The target is a DUF2007 domain-containing protein from Christensenella.

Target sequence: MIPCRRQEILKTPSVQKFSEVKNFLASKQILCDYSIDYRCHTGKCGEMRHLYVRDADYTRACEALRVILGAG

Starting antibody Fv, numbered sequentially along each chain: VH: QVQLVQSGAEVKKPGASVKLSCKASGYTFTSYGIHWVRQAPGQSLEWLGWIEIKYEITQYSQKFQDRVTITRDTSARTSYMELSSLRSGDTAVYFCARAKDKSPPFLLDYWGKGTLVTVSS VL: DIQMTQSPDSLAVSLGERATINCKSSQSLLSGDDKKNYLAWYQQKPGQPPKVLIYWASTRESGVPDRFSASGSGTDFTLTISSLQAADVAVYYCHQFLLIRLTFGQGTKVEIK

Folding the sequences together gives this model.
């Protein structure tokens, strides 16, 4: 129960990059959850995607993020 | 040569907001991330958040997530950090720093000179 | 979050003598993927931003004098200044960059005795 708490590891408006990161984490056996915020500001609307992992996986996920996000 | 040029000092009253800028030059802006880190007088460094420039991927400090927004304008090669609901404890020098893309990835290799934000009544 | 703890908080050393700063992390900084320790040491002088001295726990950044060396792995790390010079008076920080959420040690102020 307690080990199943989740922690946000990133957010992005890019659907493409979000999917790439999520799929990469899945390939590393890291269970992911997500949520989508819908925001409109000054006539511009967009989606912000939030990616979550279990607390127990946070360190592994951040290490994996370094691999897939190493260009930035 | 890599440079991060930060905006000038700000004096604000409690409850106001501040938006700081960090203009990058000397490298491909979209290939590197930017971290924002602050330092109150006589205190250690405190991380605020990070932005990956190309895809606008962000992560914020849990302590500041309700008050901080980090953005960028790729055409201006500039990152911005906005902190709202200012209080006296927010008086600090605010730095931007570039995260390396490799060898090692994510090392903060270049820092701006910092922007002093003073919050007083 | 990974907590970073430095010791001592301040250190007074005679010119030419050795200064030693210790850093502990609450979790291992050794990455399983590349077997590197994602620990860096920074030097900060008054009115200046931090400057990287050491990365990957022991690799000296270009232009950093040989008197700066560092060692350690996992959770325990050490920075050594073999022969302290006046220019080395500064605050030194250890810093982990294994996680996106960066954390820093509280700093060690090094002064001339």
């Amino acid at each position: 129960m307690i080990p199943c708490r989740r922690q946000e590891i990133l957010k992005t408006p890019s659907v493409q990059k979000f999917s790439e990161v999520k799929n990469f984490l899945a390939s590393k056996q890291i269970l992911c959850d997500y949520s989508i915020d819908y925001r409109c500001h000054t006539g511009k609307c967009g989606e912000m995607r939030h990616l979550y992992v279990r607390d127990a996986d946070y360190t592994r996920a951040c290490e994996a993020l370094r691999v897939i996000l190493g260009a930035g | 040569q890599v440079q991060l040029v930060q905006s000038g000092a700000e004096v604000k009253k409690p409850g106001a907001s501040v938006k700081l800028s960090c203009k990058a030059s000397g490298y491909t802006f979209t290939s590197y991330g930017i971290h924002w880190v602050r330092q109150a007088p006589g205190q250690s460094l405190e991380w605020l958040g990070w932005i990956e420039i190309k895809y606008e991927i962000t992560q914020y400090s849990q302590k500041f997530q309700d008050r901080v927004t980090i953005t960028r304008d790729t055409s201006a090669r500039t990152s911005y950090m906005e902190l709202s609901s200012l209080r006296s404890g927010d008086t600090a020098v605010y730095f931007c720093a570039r995260a390396k893309d490799k060898s090692p990835p994510f090392l903060l290799d270049y820092w701006g000179k910092g922007t002093l934000v003073t919050v007083s009544s | 979050d990974i907590q970073m703890t430095q010791s001592p908080d301040s250190l007074a050393v005679s010119l030419g003598e050795r200064a030693t700063i210790n850093c502990k992390s609450s979790q291992s900084l050794l990455s399983g993927d590349d077997k590197k320790n994602y620990l860096a040491w920074y030097q900060q002088k008054p009115g200046q931003p931090p400057k990287v001295l050491i990365y990957w726990a022991s690799t000296r950044e270009s232009g950093v004098p040989d008197r700066f060396s560092a060692s350690g792995s996992g959770t325990d790390f050490t920075l050594t200044i073999s022969s302290l010079q006046a220019a080395d008076v500064a605050v030194y920080y250890c810093h982990q960059f294994l996680l996106i959420r960066l954390t820093f040690g509280q700093g060690t102020k090094v002064e001339i005795k």

All structures and effects described here come from computational predictions assessed at the binding interface, not from measurements.

## Variant 1: light-chain D33F/I100E

In the starting design, our first reference, light-chain Asp33 lies near the target's like-charged Glu63, and Ile100 rests against target Leu65. With D33F/I100E, predicted binding is greatly reduced, and the complex cannot be modelled reliably. Putting a carboxylate against a hydrophobic surface may be costly, though the two mutations cannot be separated.

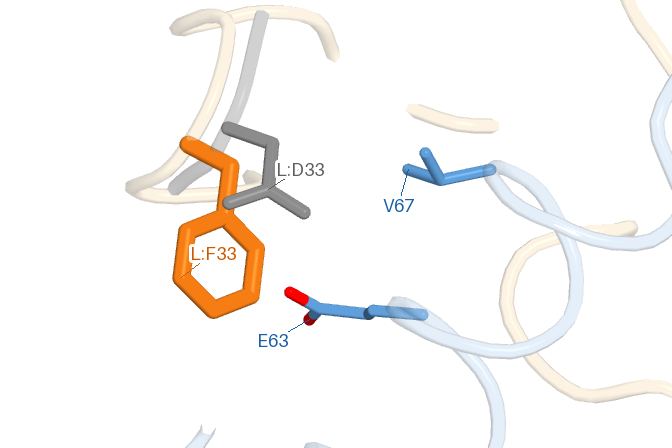
Light-chain D33F laid onto the earlier pose near target Glu63 and Val67, with the old side chain gray, the new one orange and target residues blue. These views use one predicted model apiece and draw its polar contacts as dashes; only those that persist from model to model count as bonds in the text.

## Variant 2: heavy-chain Y55L/D101T

Heavy-chain Tyr55, in CDR-H2, forms a backbone hydrogen bond with target Thr12 and lies against Ser14 and Lys17. Heavy-chain Asp101 only grazes target Gly70. Computed binding goes down with Y55L/D101T. No dependable pose emerges, but Tyr55 has more contacts to lose and is the likelier cause.

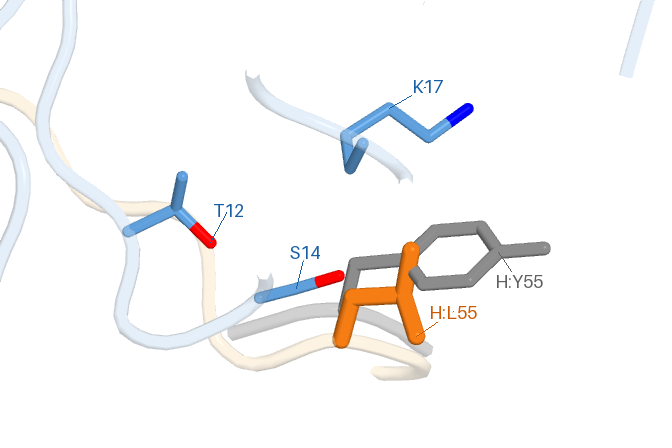
Heavy-chain Y55L beside target Thr12, Ser14 and Lys17.

## Variant 3: light-chain D33Y/I100M

D33Y/I100M replaces the light-chain aspartate near target Glu63 and the isoleucine against target Leu65. Predicted binding is improved, and this becomes the reference.

Tyr33 contacts target Lys28, Glu63 and Val67, while Met100 reaches target Cys62 and Leu69. Light-chain Phe97 and Leu99 gain backbone hydrogen bonds to target Arg66, as light-chain Tyr38 loses its bond to that residue. Relieving charge repulsion while keeping position 100 hydrophobic plausibly explains the gain.

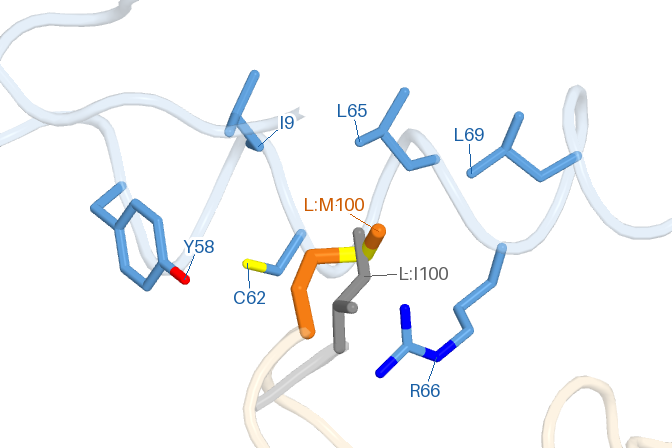
Light-chain I100M among target Ile9, Tyr58, Cys62, Leu65, Arg66 and Leu69.

## Variant 4: heavy-chain D101G

Heavy-chain Asp101, in CDR-H3, brushes target Gly70 and Ala71. D101G leaves predicted binding unchanged and is not kept. Glycine makes the same faint contacts, suggesting that the acidic side chain adds little.

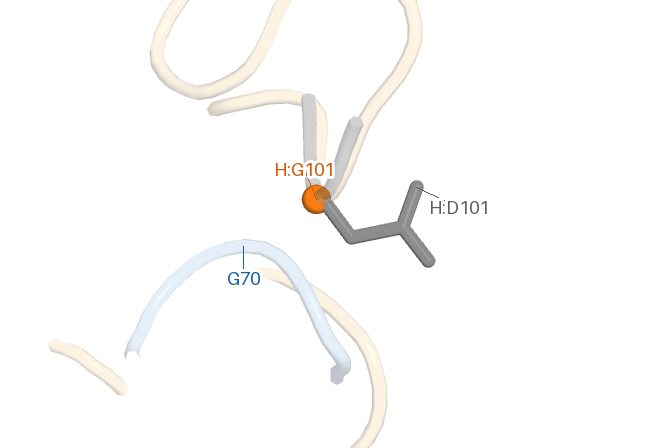
Heavy-chain D101G near target Gly70.

## Variant 5: heavy-chain Y55S with light-chain S31T

Y55S removes the heavy-chain ring lying against target Ser14 and Lys17, and S31T adds a methyl group to a light-chain serine touching target Glu63. Computed binding goes down sharply, leaving no trustworthy model of the complex. Serine is probably too small to cover the tyrosine's surface, although the threonine may also contribute.

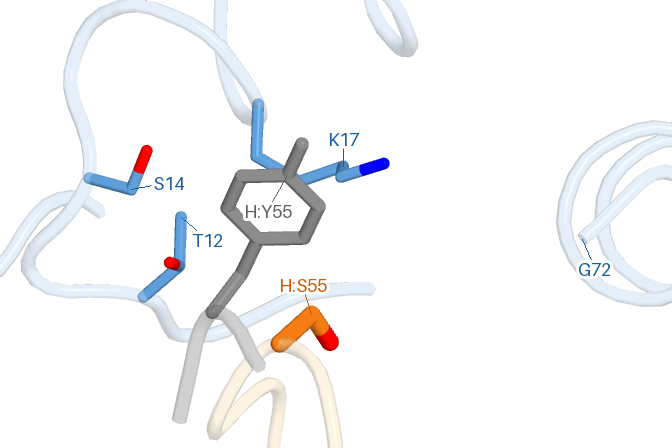
Heavy-chain Y55S with target Thr12, Ser14, Lys17 and Gly72.

## Variant 6: heavy-chain Y55R

Y55R alone alters the heavy-chain tyrosine that meets target Thr12, Ser14 and Lys17. Predicted binding is strongly reduced, and the antibody's placement becomes uncertain. Arginine is large but flexible and positively charged, which likely makes it a poor neighbour for target Lys17.

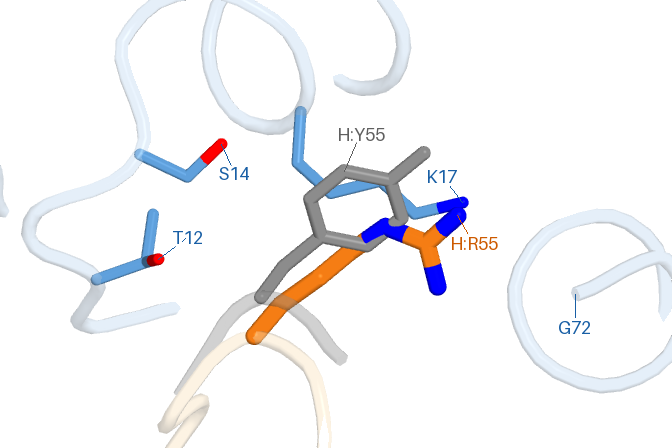
Heavy-chain Y55R with target Thr12, Ser14, Lys17 and Gly72.

## Variant 7: light-chain G32Y

Light-chain Gly32, in CDR-L1, makes a backbone hydrogen bond with target Glu63. Computed binding goes up with G32Y, which joins the reference. Tyr32 keeps that bond and adds no clear contact, so the contacts do not explain the gain.

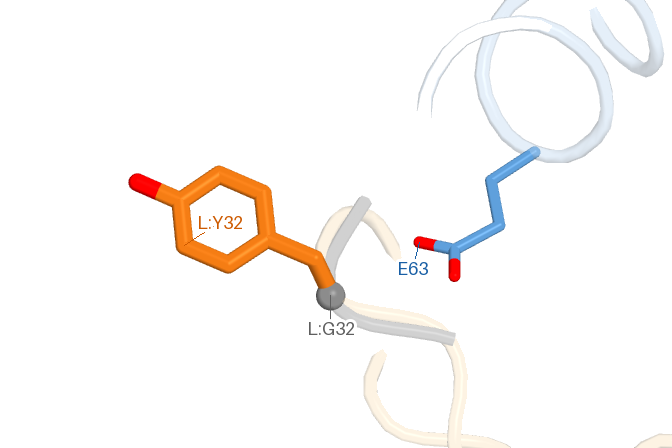
Light-chain G32Y beside target Glu63.

## Variant 8: light-chain M100I/L102Q

In CDR-L3, light-chain Met100 touches target Cys62, Leu65 and Leu69, whereas Leu102 has no consistent partner on the target. M100I/L102Q improves predicted binding and is carried forward.

The restored Ile100 sits against target Ile9 and Cys62, and Gln102 remains without a stable contact. Heavy-chain Thr58 gains a hydrogen bond to target Lys11, and light-chain Ser31 gains one to target Glu63, while light-chain Leu99 loses its backbone bond to target Arg66. These scattered changes suggest a small reseating of the antibody, for which either mutation could be responsible.

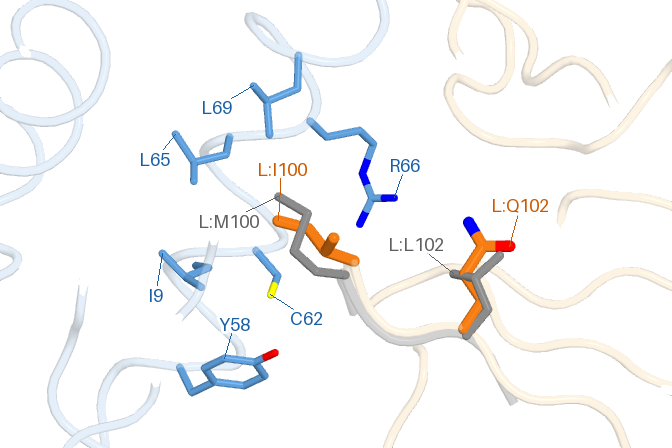
Light-chain M100I/L102Q with target Ile9, Tyr58, Cys62, Leu65, Arg66 and Leu69.

## Variant 9: light-chain L98P

Light-chain Leu98 leans on target Glu63 and hydrogen-bonds through its backbone to target Arg66. L98P causes a large drop in computed binding.

Pro98 touches Arg66 but retains neither original interaction. Despite some new contacts, including a hydrogen bond from light-chain Arg101 to target Gln7, heavy-chain Thr58 and Gln59 lose bonds to target Lys11 and Glu8. Proline's constrained backbone may reshape the loop enough to disturb both chains' fit.

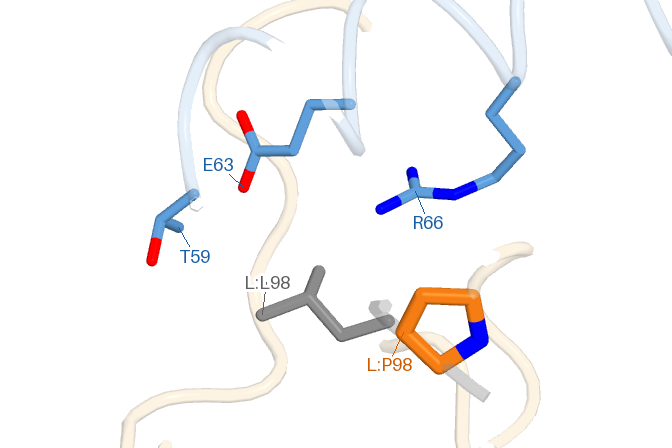
Light-chain L98P with target Thr59, Glu63 and Arg66.

## Variant 10: heavy-chain Y55W

Y55W enlarges the heavy-chain ring next to target Thr12, Ser14 and Lys17. Predicted binding is unchanged, so the reference retains tyrosine. Trp55 preserves these contacts and also reaches target Gln16. A broad aromatic face seems to suit this site, perhaps by lying along the hydrocarbon part of Lys17, but extra area brings no evident benefit.

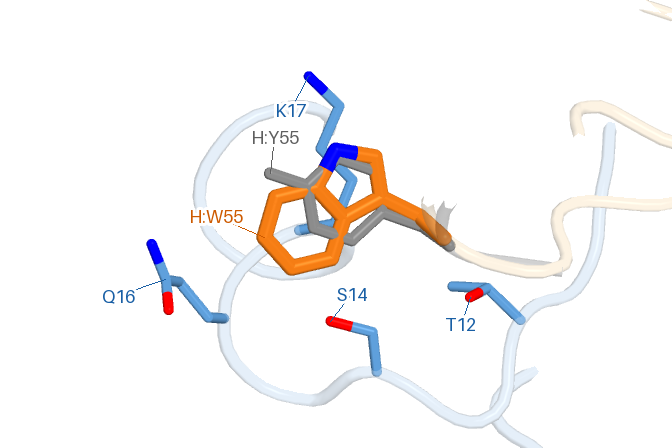
Heavy-chain Y55W with target Thr12, Ser14, Gln16 and Lys17.

## Variant 11: light-chain L98Y

L98Y puts an aromatic ring where light-chain Leu98 meets target Glu63 and Arg66. Predicted binding is much reduced.

Tyr98 contacts both residues and keeps the backbone bond, and light-chain Arg101 gains a hydrogen bond to target Tyr58. However, heavy-chain Thr58 loses a hydrogen bond and packing with target Lys11, and light-chain Tyr33 leaves target Arg60. As with proline, a different shape here appears to unsettle distant contacts.

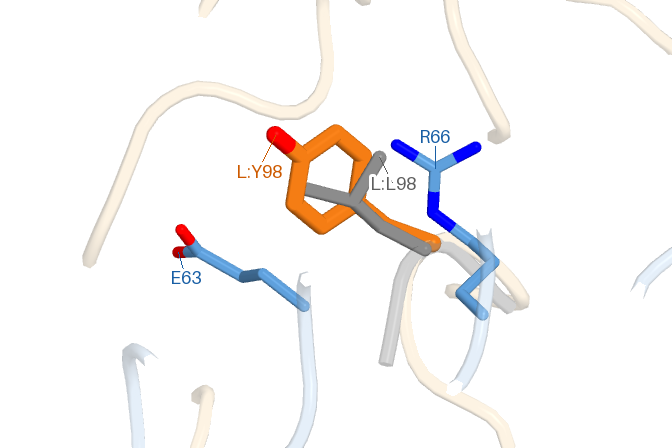
Light-chain L98Y with target Glu63 and Arg66, the old binder laid onto the new pose.

## Variant 12: heavy-chain Y55R

Y55R returns on the updated reference, where heavy-chain Tyr55 still engages target Thr12, Ser14 and Lys17. Again computed binding goes down steeply, with no reliable pose. The intervening light-chain mutations apparently cannot offset exchanging this ring for a positive charge.

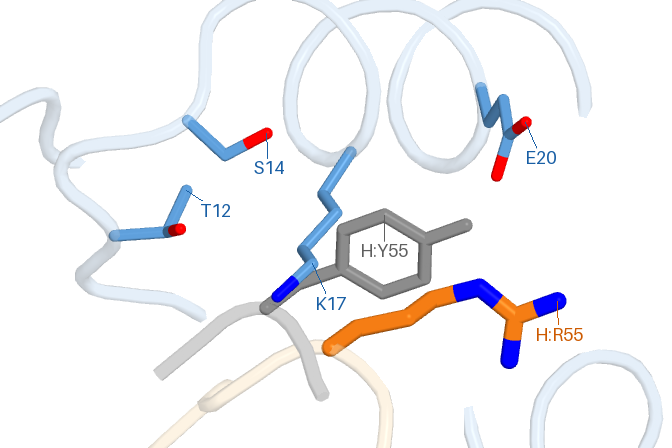
Heavy-chain Y55R with target Thr12, Ser14, Lys17 and Glu20.

## Variant 13: light-chain I100L

Light-chain Ile100 nestles against target Ile9 and Cys62. With its isomer, in I100L, predicted binding is reduced. Leu100 keeps both contacts and adds target Leu69, yet heavy-chain Thr58 loses a hydrogen bond to target Lys11. Side-chain shape may matter more here than additional hydrophobic contact.

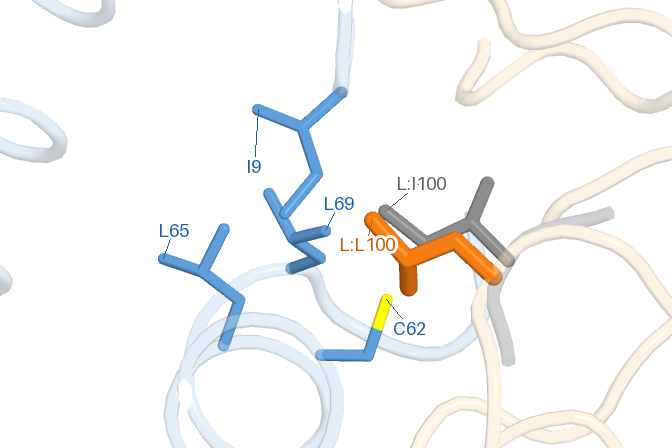
Light-chain I100L with target Ile9, Cys62, Leu65 and Leu69.

## Variant 14: heavy-chain I57V with light-chain Y33L

I57V shortens a heavy-chain residue touching target Leu10, Thr12 and Lys17, while Y33L replaces a light-chain ring lying over target Arg60, Glu63 and Ala64. Computed binding holds steady, and neither mutation is adopted.

Val57 no longer reaches Lys17, and Leu33 gives up Arg60. Heavy-chain Gln59 gains contact with target Ile9 as heavy-chain Thr58 loses packing against target Lys11. Both mutated sites seem to tolerate a smaller hydrophobic residue, at least in combination.

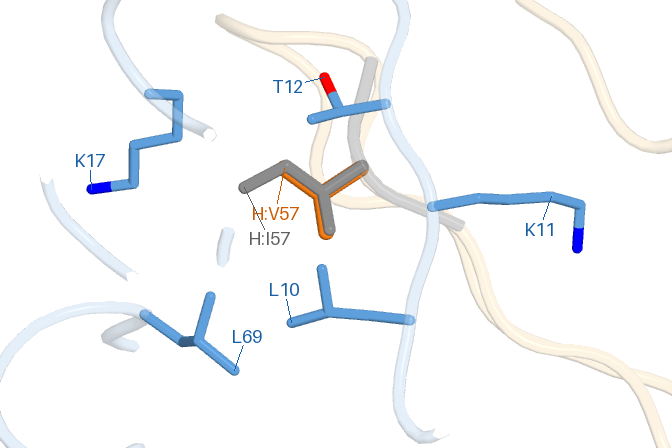
Heavy-chain I57V with target Leu10, Lys11, Thr12, Lys17 and Leu69.

## Variant 15: heavy-chain Y55H/K100P

Y55H/K100P changes heavy-chain Tyr55, beside target Thr12, Ser14 and Lys17, and heavy-chain Lys100, which skims target Gly70. Predicted binding is reduced.

His55 keeps the tyrosine's contacts. Pro100 has no lasting contact with the target, and heavy-chain Lys102 now meets Gly70. The smaller, more polar ring or a stiffened CDR-H3 could account for the loss.

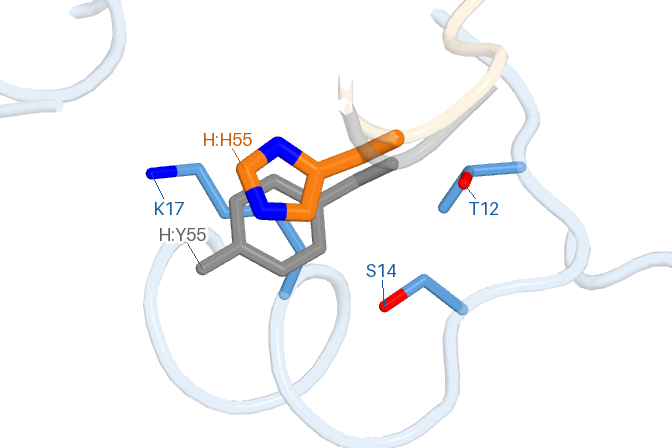
Heavy-chain Y55H with target Thr12, Ser14 and Lys17.

## Variant 16: heavy-chain S31G

Heavy-chain Ser31, in CDR-H1, has only a glancing contact with target Ala71. S31G makes no appreciable difference to computed binding, and the reference stands. Glycine is equally marginal, as expected at the rim of an interface.

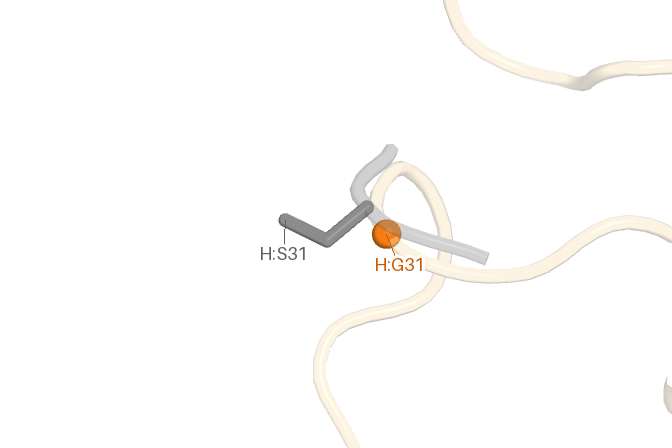
Heavy-chain S31G, with no target residue close enough to be drawn.

## Variant 17: light-chain Y32G

Y32G reverts light-chain Tyr32, whose backbone bonds to target Glu63. Predicted binding is unchanged, and tyrosine stays.

Gly32 preserves the bond, while light-chain Tyr33 loses contact with target Arg60 and heavy-chain Gln59 gains contact with target Ile9. The benefit seen in variant 7 may therefore depend on the surrounding sequence, or partly reflect variability in the predictions.

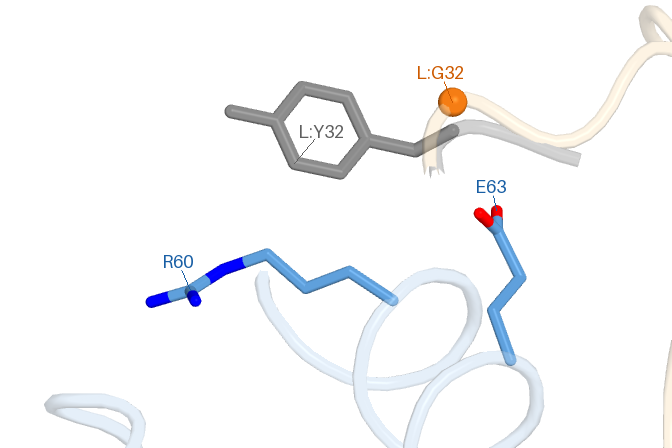
Light-chain Y32G with target Arg60 and Glu63.

## Variant 18: heavy-chain Y55L with light-chain Y38F

Y55L removes the heavy-chain ring against target Ser14 and Lys17, and Y38F takes the hydroxyl from a light-chain tyrosine touching target Arg66. Computed binding goes down heavily, and the pose is unresolved. This fits the other results for non-aromatic residues at heavy-chain position 55, though Y38F may share the cost.

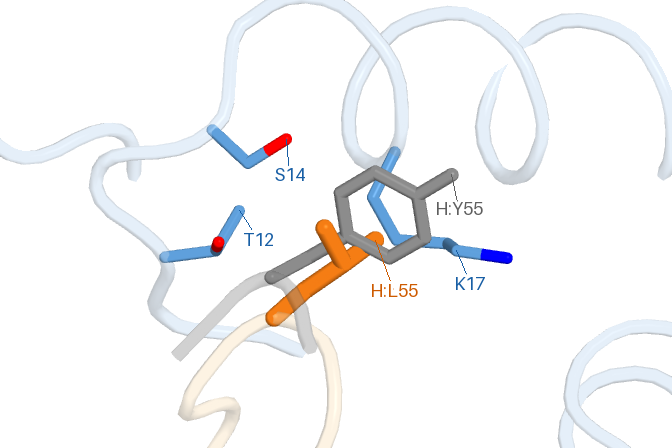
Heavy-chain Y55L with target Thr12, Ser14 and Lys17.

## What the predictions favor

The best design is variant 8, which differs from the start by light-chain G32Y/D33Y/L102Q. Its predicted binding is greatly improved over the start, and its interface is modelled with confidence.

Final sequence: VH: QVQLVQSGAEVKKPGASVKLSCKASGYTFTSYGIHWVRQAPGQSLEWLGWIEIKYEITQYSQKFQDRVTITRDTSARTSYMELSSLRSGDTAVYFCARAKDKSPPFLLDYWGKGTLVTVSS VL: DIQMTQSPDSLAVSLGERATINCKSSQSLLSYYDKKNYLAWYQQKPGQPPKVLIYWASTRESGVPDRFSASGSGTDFTLTISSLQAADVAVYYCHQFLLIRQTFGQGTKVEIK

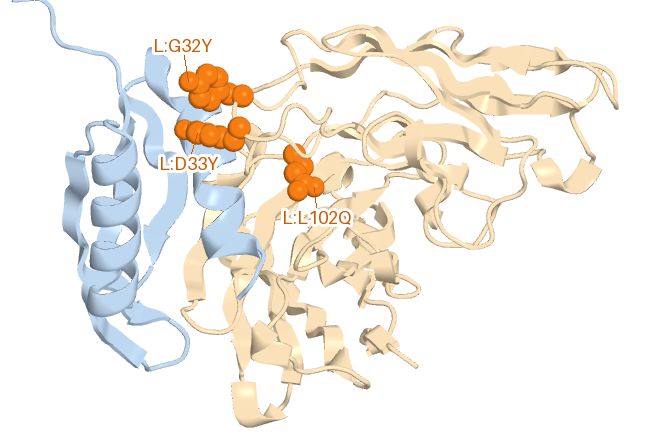
The final complex, with the target pale blue, the antibody pale orange and the side chains that differ from the start as orange spheres.

Two target surfaces carry the modelled interface. Along the strand from Glu8 to Thr12, heavy-chain Thr58 and Gln59 supply hydrogen bonds, and heavy-chain Ile57 provides hydrophobic contact. Beside target Ser14 and Lys17, the predictions favor a large aromatic residue, tyrosine or tryptophan, at heavy-chain position 55. Arginine is strongly disfavored there. Leucine, serine and histidine also accompany losses, though each appears only with a second mutation.

On the target helix from Tyr58 to Gly70, Arg66 is held by the backbones of light-chain Phe97 and Leu98 and flanked by light-chain Tyr38 and heavy-chain Pro105 and Phe106. The predictions favor leucine over proline or tyrosine at light-chain position 98. At light-chain position 100, facing target Ile9 and Cys62, they favor a hydrophobic residue, with isoleucine ahead of leucine. Near target Glu63, an uncharged tyrosine or leucine appears to suit light-chain position 33, while the light-chain position 32 side chain seems less important.

Acidic residues at light-chain positions 33 and 100 are probably best avoided, as are mutations that loosen the hold of heavy-chain Thr58 on target Lys11. Trimming heavy-chain Ser31 or Asp101 at the edge of the site offers no predicted gain.